Side-chain changes in a minibinder against an ArnR1-like winged helix-turn-helix protein

The target was an ArnR1-like winged helix-turn-helix domain-containing protein from Methanosarcinales, and the binder was a 72-residue miniprotein. All structures and binding outcomes described here came from computation, and none was measured.

Target sequence: MTDDINPDYEYEVARFYQSLGINQGIGDIQYRLILKVLEANKDRSTEFSEIRKYTDPFAERGSIGSKIKTVFLRNELAVKIKHGGYKITNKGLVAANLLKVSTLFYREVDKLSNIIDRMP

Starting binder: LTQEEKQEIFDTGLAEILVKLAEILGDLIKELLKPGSDVDKAYNKTAQEVGDYADEIEKKAWELYREIIRRH

Predicted structure:
Amino acid sequence: MTDDINPDYEYEVARFYQSLGINQGIGDIQYRLILKVLEANKDRSTEFSEIRKYTDPFAERGSIGSKIKTVFLRNELAVKIKHGGYKITNKGLVAANLLKVSTLFYREVDKLSNIIDRMP
Amino acid sequence: LTQEEKQEIFDTGLAEILVKLAEILGDLIKELLKPGSDVDKAYNKTAQEVGDYADEIEKKAWELYREIIRRH
Repeated sequence: MTDDINPDYEYEVARFYQSLGINQGIGDIQYRLILKVLEANKDRSTEFSEIRKYTDPFAERGSIGSKIKTVFLRNELAVKIKHGGYKITNKGLVAANLLKVSTLFYREVDKLSNIIDRMP
Repeated sequence: LTQEEKQEIFDTGLAEILVKLAEILGDLIKELLKPGSDVDKAYNKTAQEVGDYADEIEKKAWELYREIIRRH
């Protein structure tokens, strides 16, 4: 299940990485959301419509289809299931782990900055 | 706090964040390199370590703040 995906927070994290010049992968909102949906459904296939629920506020349908094909399928992060959508691979799960680390880095840097701002 | 003192706290906290991230990544790589590696185990361990990390940096940042104030 897609249990704790927060698209607005993922966008916030992506903007942080874009501010560092990382505009693809962990800094790409489409990449982040697609990977998190696939990871949340790791034991079953994911329909394109399930991915679109999270990505529609940020991207056009064609852009998402292209991202899945050129990044996820081509790099074998996911496989296409006949009539069943997409399923994450073991390589995709490794990428999802790296995504979690990228989120942790942003979260802790942001928290540290906010704590210091509150110090009298 | 002076800007220099704030920078000291930030630099120390950032270094601790980077050390912890390196440990998490190192643990992931070690698990994946084992014969018969278990991606689900590596995934679950990483998720656990990310989840467990949250409060340590804040605690240490306030400890350093108190030490700096004590110097005053």

The starting design laid two helices along a mostly helical stretch of the target, from N90 to P120. At one end, binder L32 and V39 met target N90, L93 and V94. In the middle, binder L14, I17, L18 and L21 gathered around target F105. At the other end, binder K6, I9, F10, W62 and Y65 covered the region from target L112 to P120. Each variant was compared with the parent sequence, meaning the best design up to that point.

1. The change I29E replaced a residue on binder helix 1 that had no lasting contact with the target. The variant scored below the parent sequence and was set aside. The glutamate found no partner either, while binder L21 lost target L104 and binder Y43 lost target E39. Contacts at position 29 itself did not explain the result.

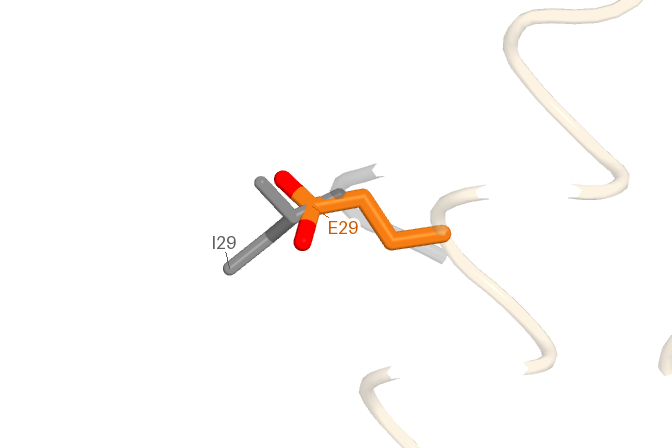
Close-up of I29E, with the old side chain gray and the new one orange; target residues, blue in close-ups, were too distant to be drawn here. Dashes in these pictures mark polar contacts in a single prediction; some don't hold up in repeat predictions, and the text doesn't count them.

2. G13L and A54F enlarged a small residue on each helix. Binder G13 had only grazed target L112, and A54 had just reached target E108 and K111. The modelled interaction got much stronger, and this variant became the parent sequence. The binder shifted, with L13 against target L112 and F54 against target F105, E108 and V109, while binder L1 and K6 gained hydrogen bonds to the target backbone. Filling vacant space with nonpolar side chains probably helped, though neither change was tested alone.

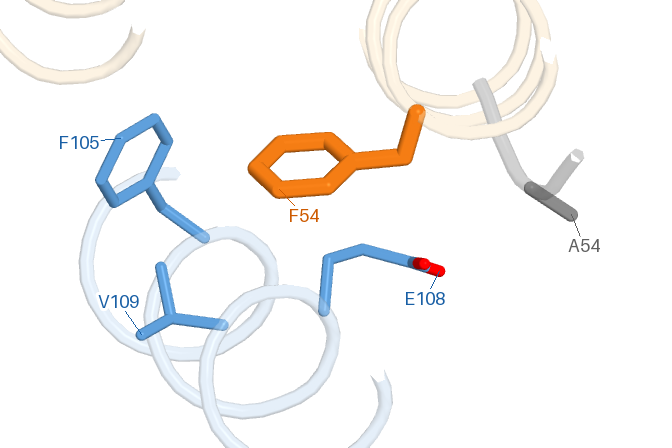
A54F beside target F105, E108 and V109, with the old binder laid onto the new pose.

3. L28Y altered a helix 1 leucine that touched target L98, and Y43N altered a helix 2 tyrosine lying against target K100 and V101. The pair was predicted to impair binding and was not kept. Y28 reached target N97, L98 and V101, while N43 exchanged the tyrosine's contacts for a hydrogen bond to N97. That bond may have been poor compensation for the surface the ring had covered.

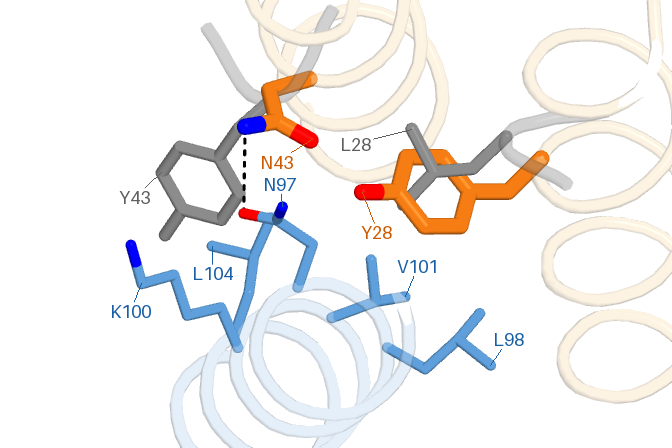
L28Y and Y43N with target N97, L98, K100 and V101.

4. K6R was combined with F54Y. Binder K6 had touched target I116 and D117 and bonded to the D117 backbone, while F54 had rested on target F105, E108 and V109. The calculation strongly disfavored this variant, so the parent sequence stood. R6 bonded to the backbone of target I116, D117 and M119, but Y54 retained only E108. A hydroxyl is costly to bury without a partner, which may have displaced the ring from its nonpolar neighbors.

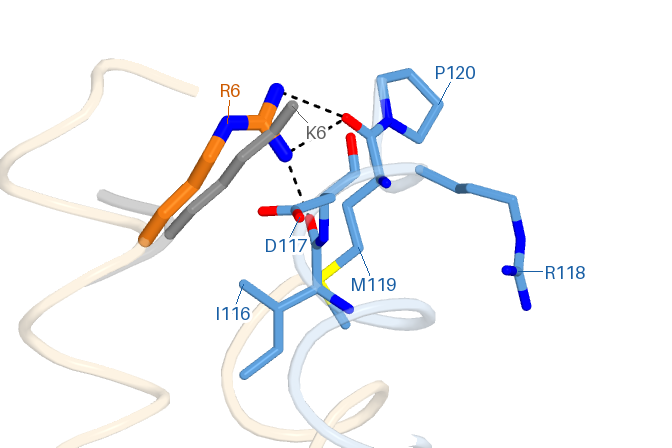
K6R with the target stretch from I116 to P120.

5. L32Y, at a helix 1 residue touching target V94, came with Y43N, which again removed the ring beside target K100 and V101. The modelled interaction got weaker, and both changes were dropped. Y32 kept V94 and added target N97, to which N43 also hydrogen-bonded. The similar result in variant 3 suggested a shared cost from losing Y43, although no variant isolated that change.

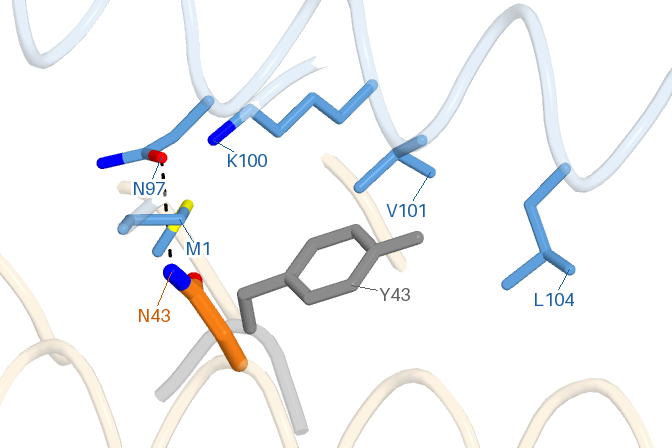
Y43N with target N97, K100, V101 and L104.

6. A61V enlarged a helix 2 alanine that lay just within reach of target L112 and M119. Predicted binding was essentially unchanged, and alanine stayed. The valine met target L112, I116 and M119, but binder L13 lost L112 and binder Y65 lost its bond to the target P120 backbone. The gains and losses may have cancelled.

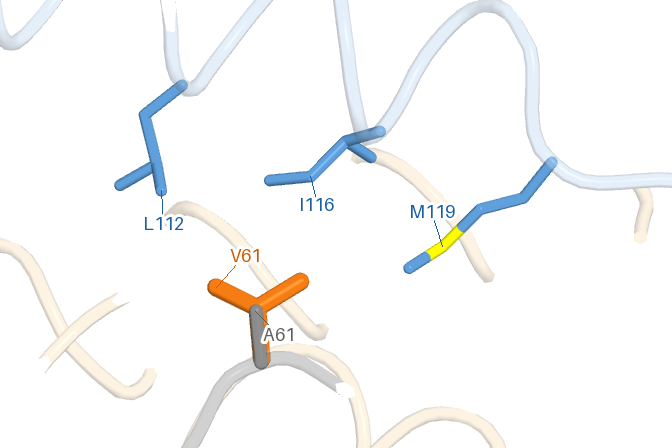
A61V with target L112, I116 and M119.

7. K6R and I9L changed two helix 1 residues that touched target I116, with K6 also engaging D117. The variant scored about level with the parent sequence and was not adopted. R6 made the same backbone bonds as in variant 4, and L9 added target M119, without evident benefit. Arginine thus seemed tolerable here, which pointed indirectly to F54Y as the likelier liability in variant 4.

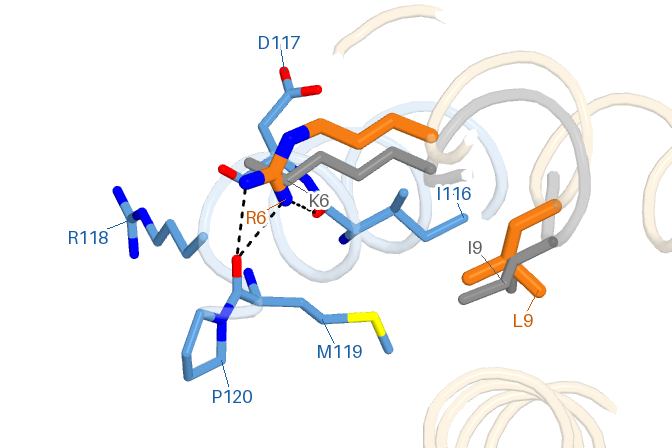
K6R and I9L with target I116, D117 and M119.

8. On helix 1, I9V shortened a side chain touching target I116, and I17W enlarged one touching target F105. Together they were predicted to destabilize the complex greatly, and neither was retained. V9 still met I116, and W17 reached target F105 and E108. Binder F54, however, left target F105 and V109 for K111 and L112, suggesting that the bulky indole had crowded it out of place.

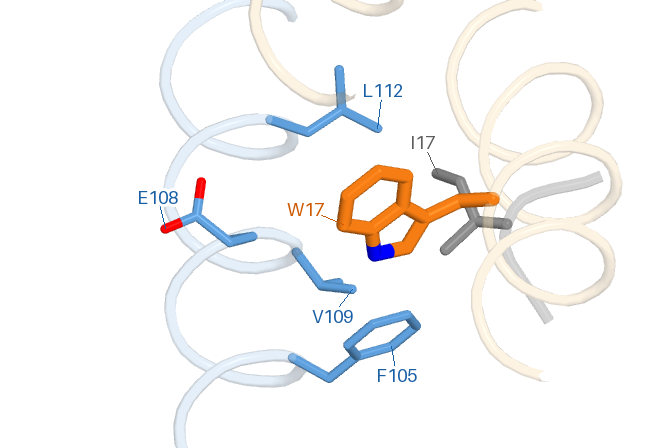
I17W with target F105, E108, V109 and L112.

9. Q3Y changed a helix 1 residue with no regular target partner, while Y65Q changed a helix 2 residue that lay against target M119 and P120 and bonded to the P120 backbone. The calculation showed no clear preference, so the parent sequence remained. Y3 made no lasting contact, and Q65 preserved both the M119 contact and the hydrogen bond. An aromatic ring appeared dispensable at this edge of the interface.

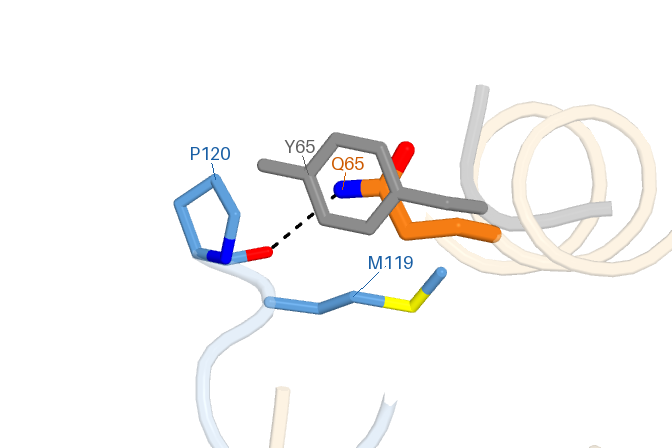
Y65Q with target M119 and P120.

10. I29V trimmed a residue that by now touched target L98, and F54R replaced the ring lying on target F105, E108 and V109. This variant scored far below the parent sequence and was discarded. V29 kept L98. R54 formed a salt bridge with target E108, but it lost F105 and V109 and brought its positive charge near target K111. The ion pair probably could not repay the lost nonpolar contact and the repulsion, though a cost from I29V was not excluded.

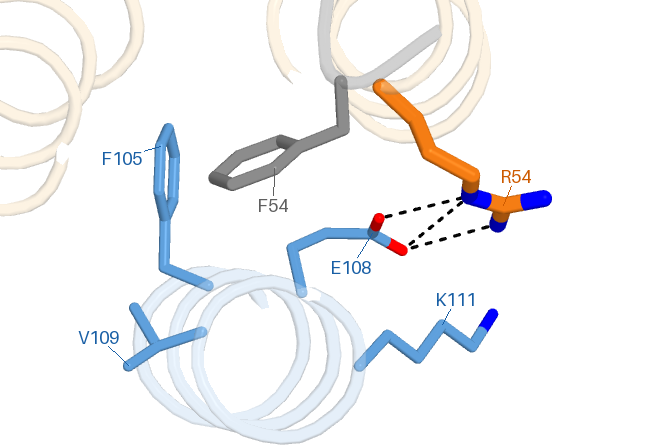
F54R with target F105, E108, V109 and K111.

11. V39F placed a ring on helix 2 where valine had touched target N97. The change was predicted to improve binding and entered the parent sequence. F39 settled against target L93 and V94, and binder L32 picked up N97. Because this change came alone, the gain belonged to it, most likely because the larger side chain covered a nonpolar patch that valine had not reached in this pose.

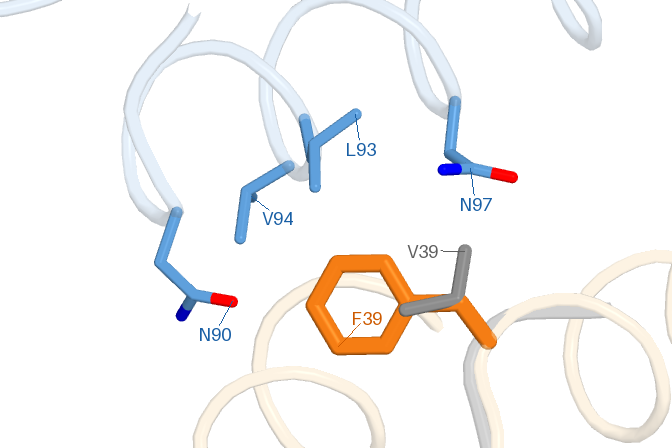
V39F with target N90, L93, V94 and N97.

12. L25S and V50R put a polar residue on each helix. Binder L25 had contacted target L98 and V101, and V50 had contacted target L104 and F105. The modelled interaction became much weaker, and the pair was rejected. The binder moved, leaving S25 only brushing V101 and R50 without a consistent partner. Losing hydrophobic contact at the center of the interface was the probable cause, but the two effects could not be separated.

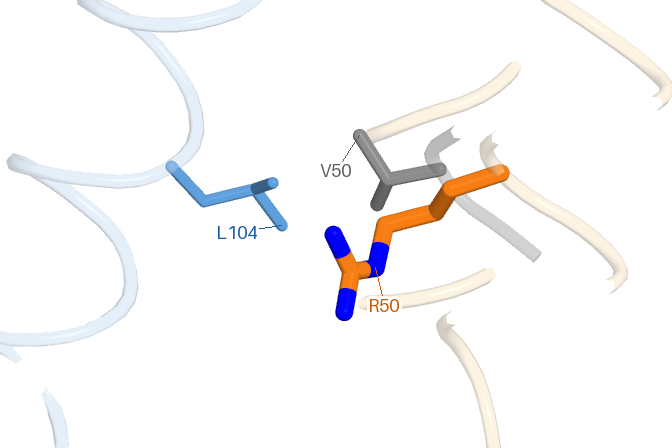
V50R near target L104, with the old binder laid onto the new pose.

13. Y65V removed the tyrosine that touched target M119 and P120 and hydrogen-bonded to the P120 backbone. The predicted stability of the complex hardly moved, and tyrosine was retained. V65 held only M119, while binder K6 gained a bond to that residue's backbone. Together with variant 9, this suggested that neither the ring nor its hydrogen bond was essential.

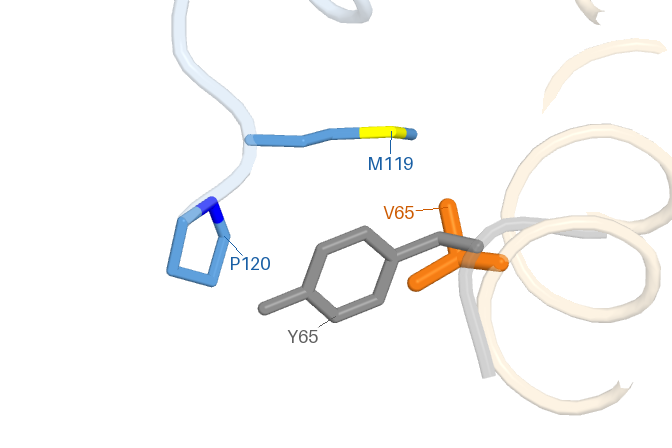
Y65V with target M119 and P120.

14. V50W enlarged the helix 2 valine next to target L104 and F105. It was strongly disfavored by the calculation and was not carried forward. W50 touched target L104 and E108 but not F105, and binder L18 and I29 lost target L20 and L98, respectively. Since the variant containing arginine here also fared badly, the site seemed to suit a side chain that was compact as well as nonpolar.

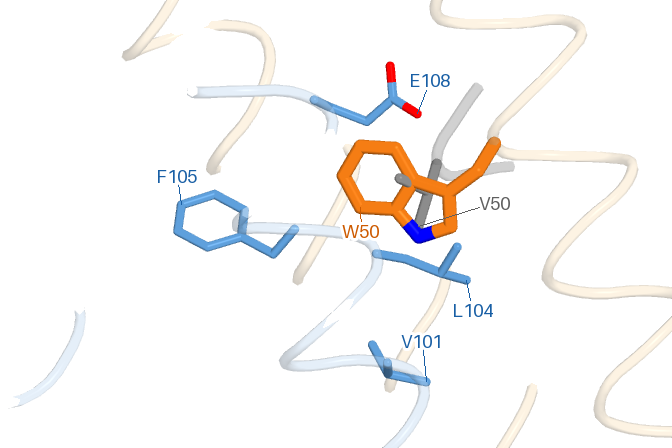
V50W with target V101, L104, F105 and E108.

15. L21F substituted a ring for the helix 1 leucine touching target F105. The variant scored about the same as the parent sequence, which kept its leucine. F21 retained F105 and extended to target Y17, I26 and S102. The wider contact brought no clear predicted gain, and the contacts alone did not show why.

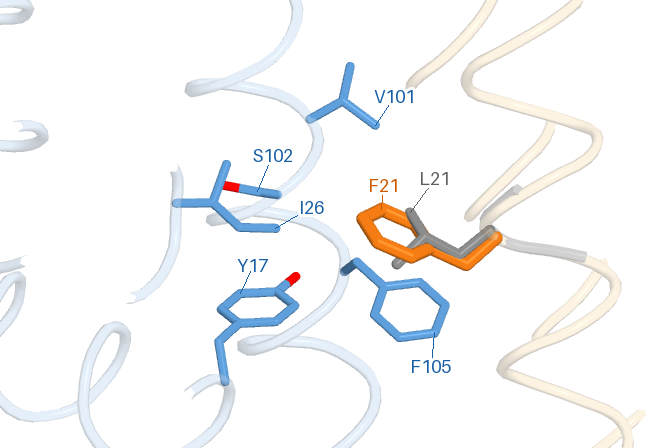
L21F with target Y17, I26, S102 and F105.

16. L21Q and I29E introduced polar side chains on helix 1, where the old residues had touched target F105 and L98, respectively. The pair was predicted to stabilize the complex, and both changes were kept. Q21 stayed against F105 and hydrogen-bonded to target Y17, E29 still met L98, and binder I17 gained target V109. The new bond, which neither a leucine nor a phenylalanine side chain could make, offered a plausible explanation. Credit remained uncertain, however, because L21Q was never tested alone and I29E had been disfavored alone in an earlier pose.

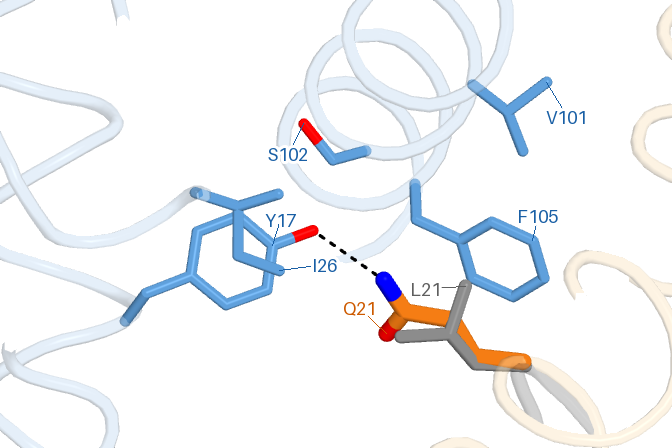
L21Q with target Y17, I26, S102 and F105.

The best design overall was variant 16, which carried G13L, L21Q, I29E, V39F and A54F. It scored far above the starting design, and its interface was predicted with confidence.

Final binder: LTQEEKQEIFDTLLAEILVKQAEILGDLEKELLKPGSDFDKAYNKTAQEVGDYFDEIEKKAWELYREIIRRH

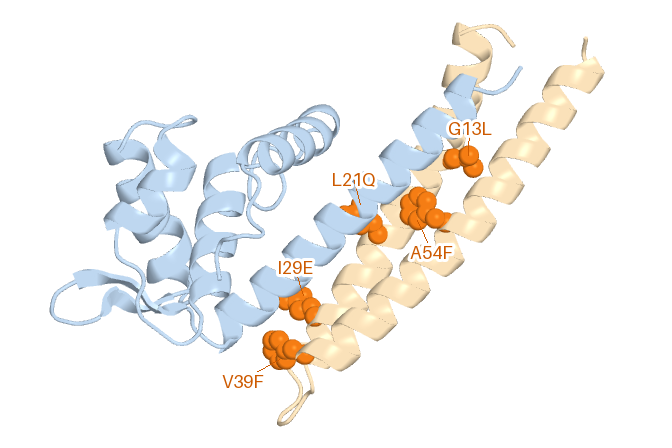
The whole final complex, with the target pale blue, the binder pale orange and the side chains that differ from the start shown as orange spheres.

Against this target, the predictions favored a largely nonpolar binder face following the target helix from L93 to I116. At its center, they preferred phenylalanine at binder position 54 against target F105 and V109, introduced together with leucine at 13 against target L112. Aliphatic residues at binder positions 17, 25 and 50 covered target L98, V101, L104 and F105. Farther along, the calculation favored phenylalanine at 39 over target L93 and V94, and designs that kept tyrosine at 43 beside target K100 and V101. Glutamine at 21, bonded to target Y17, was favored in combination with glutamate at 29. The changes tried at binder positions 6, 9, 61 and 65 included several with little predicted effect.

The predictions argued against tryptophan at binder position 50 and against variants with tryptophan at 17, tyrosine or arginine at 54, asparagine at 43, or serine at 25 together with arginine at 50. Variants that gained a hydrogen bond or salt bridge while giving up central nonpolar contacts were disfavored, whereas the favored polar pair kept the contacts of the residues it replaced.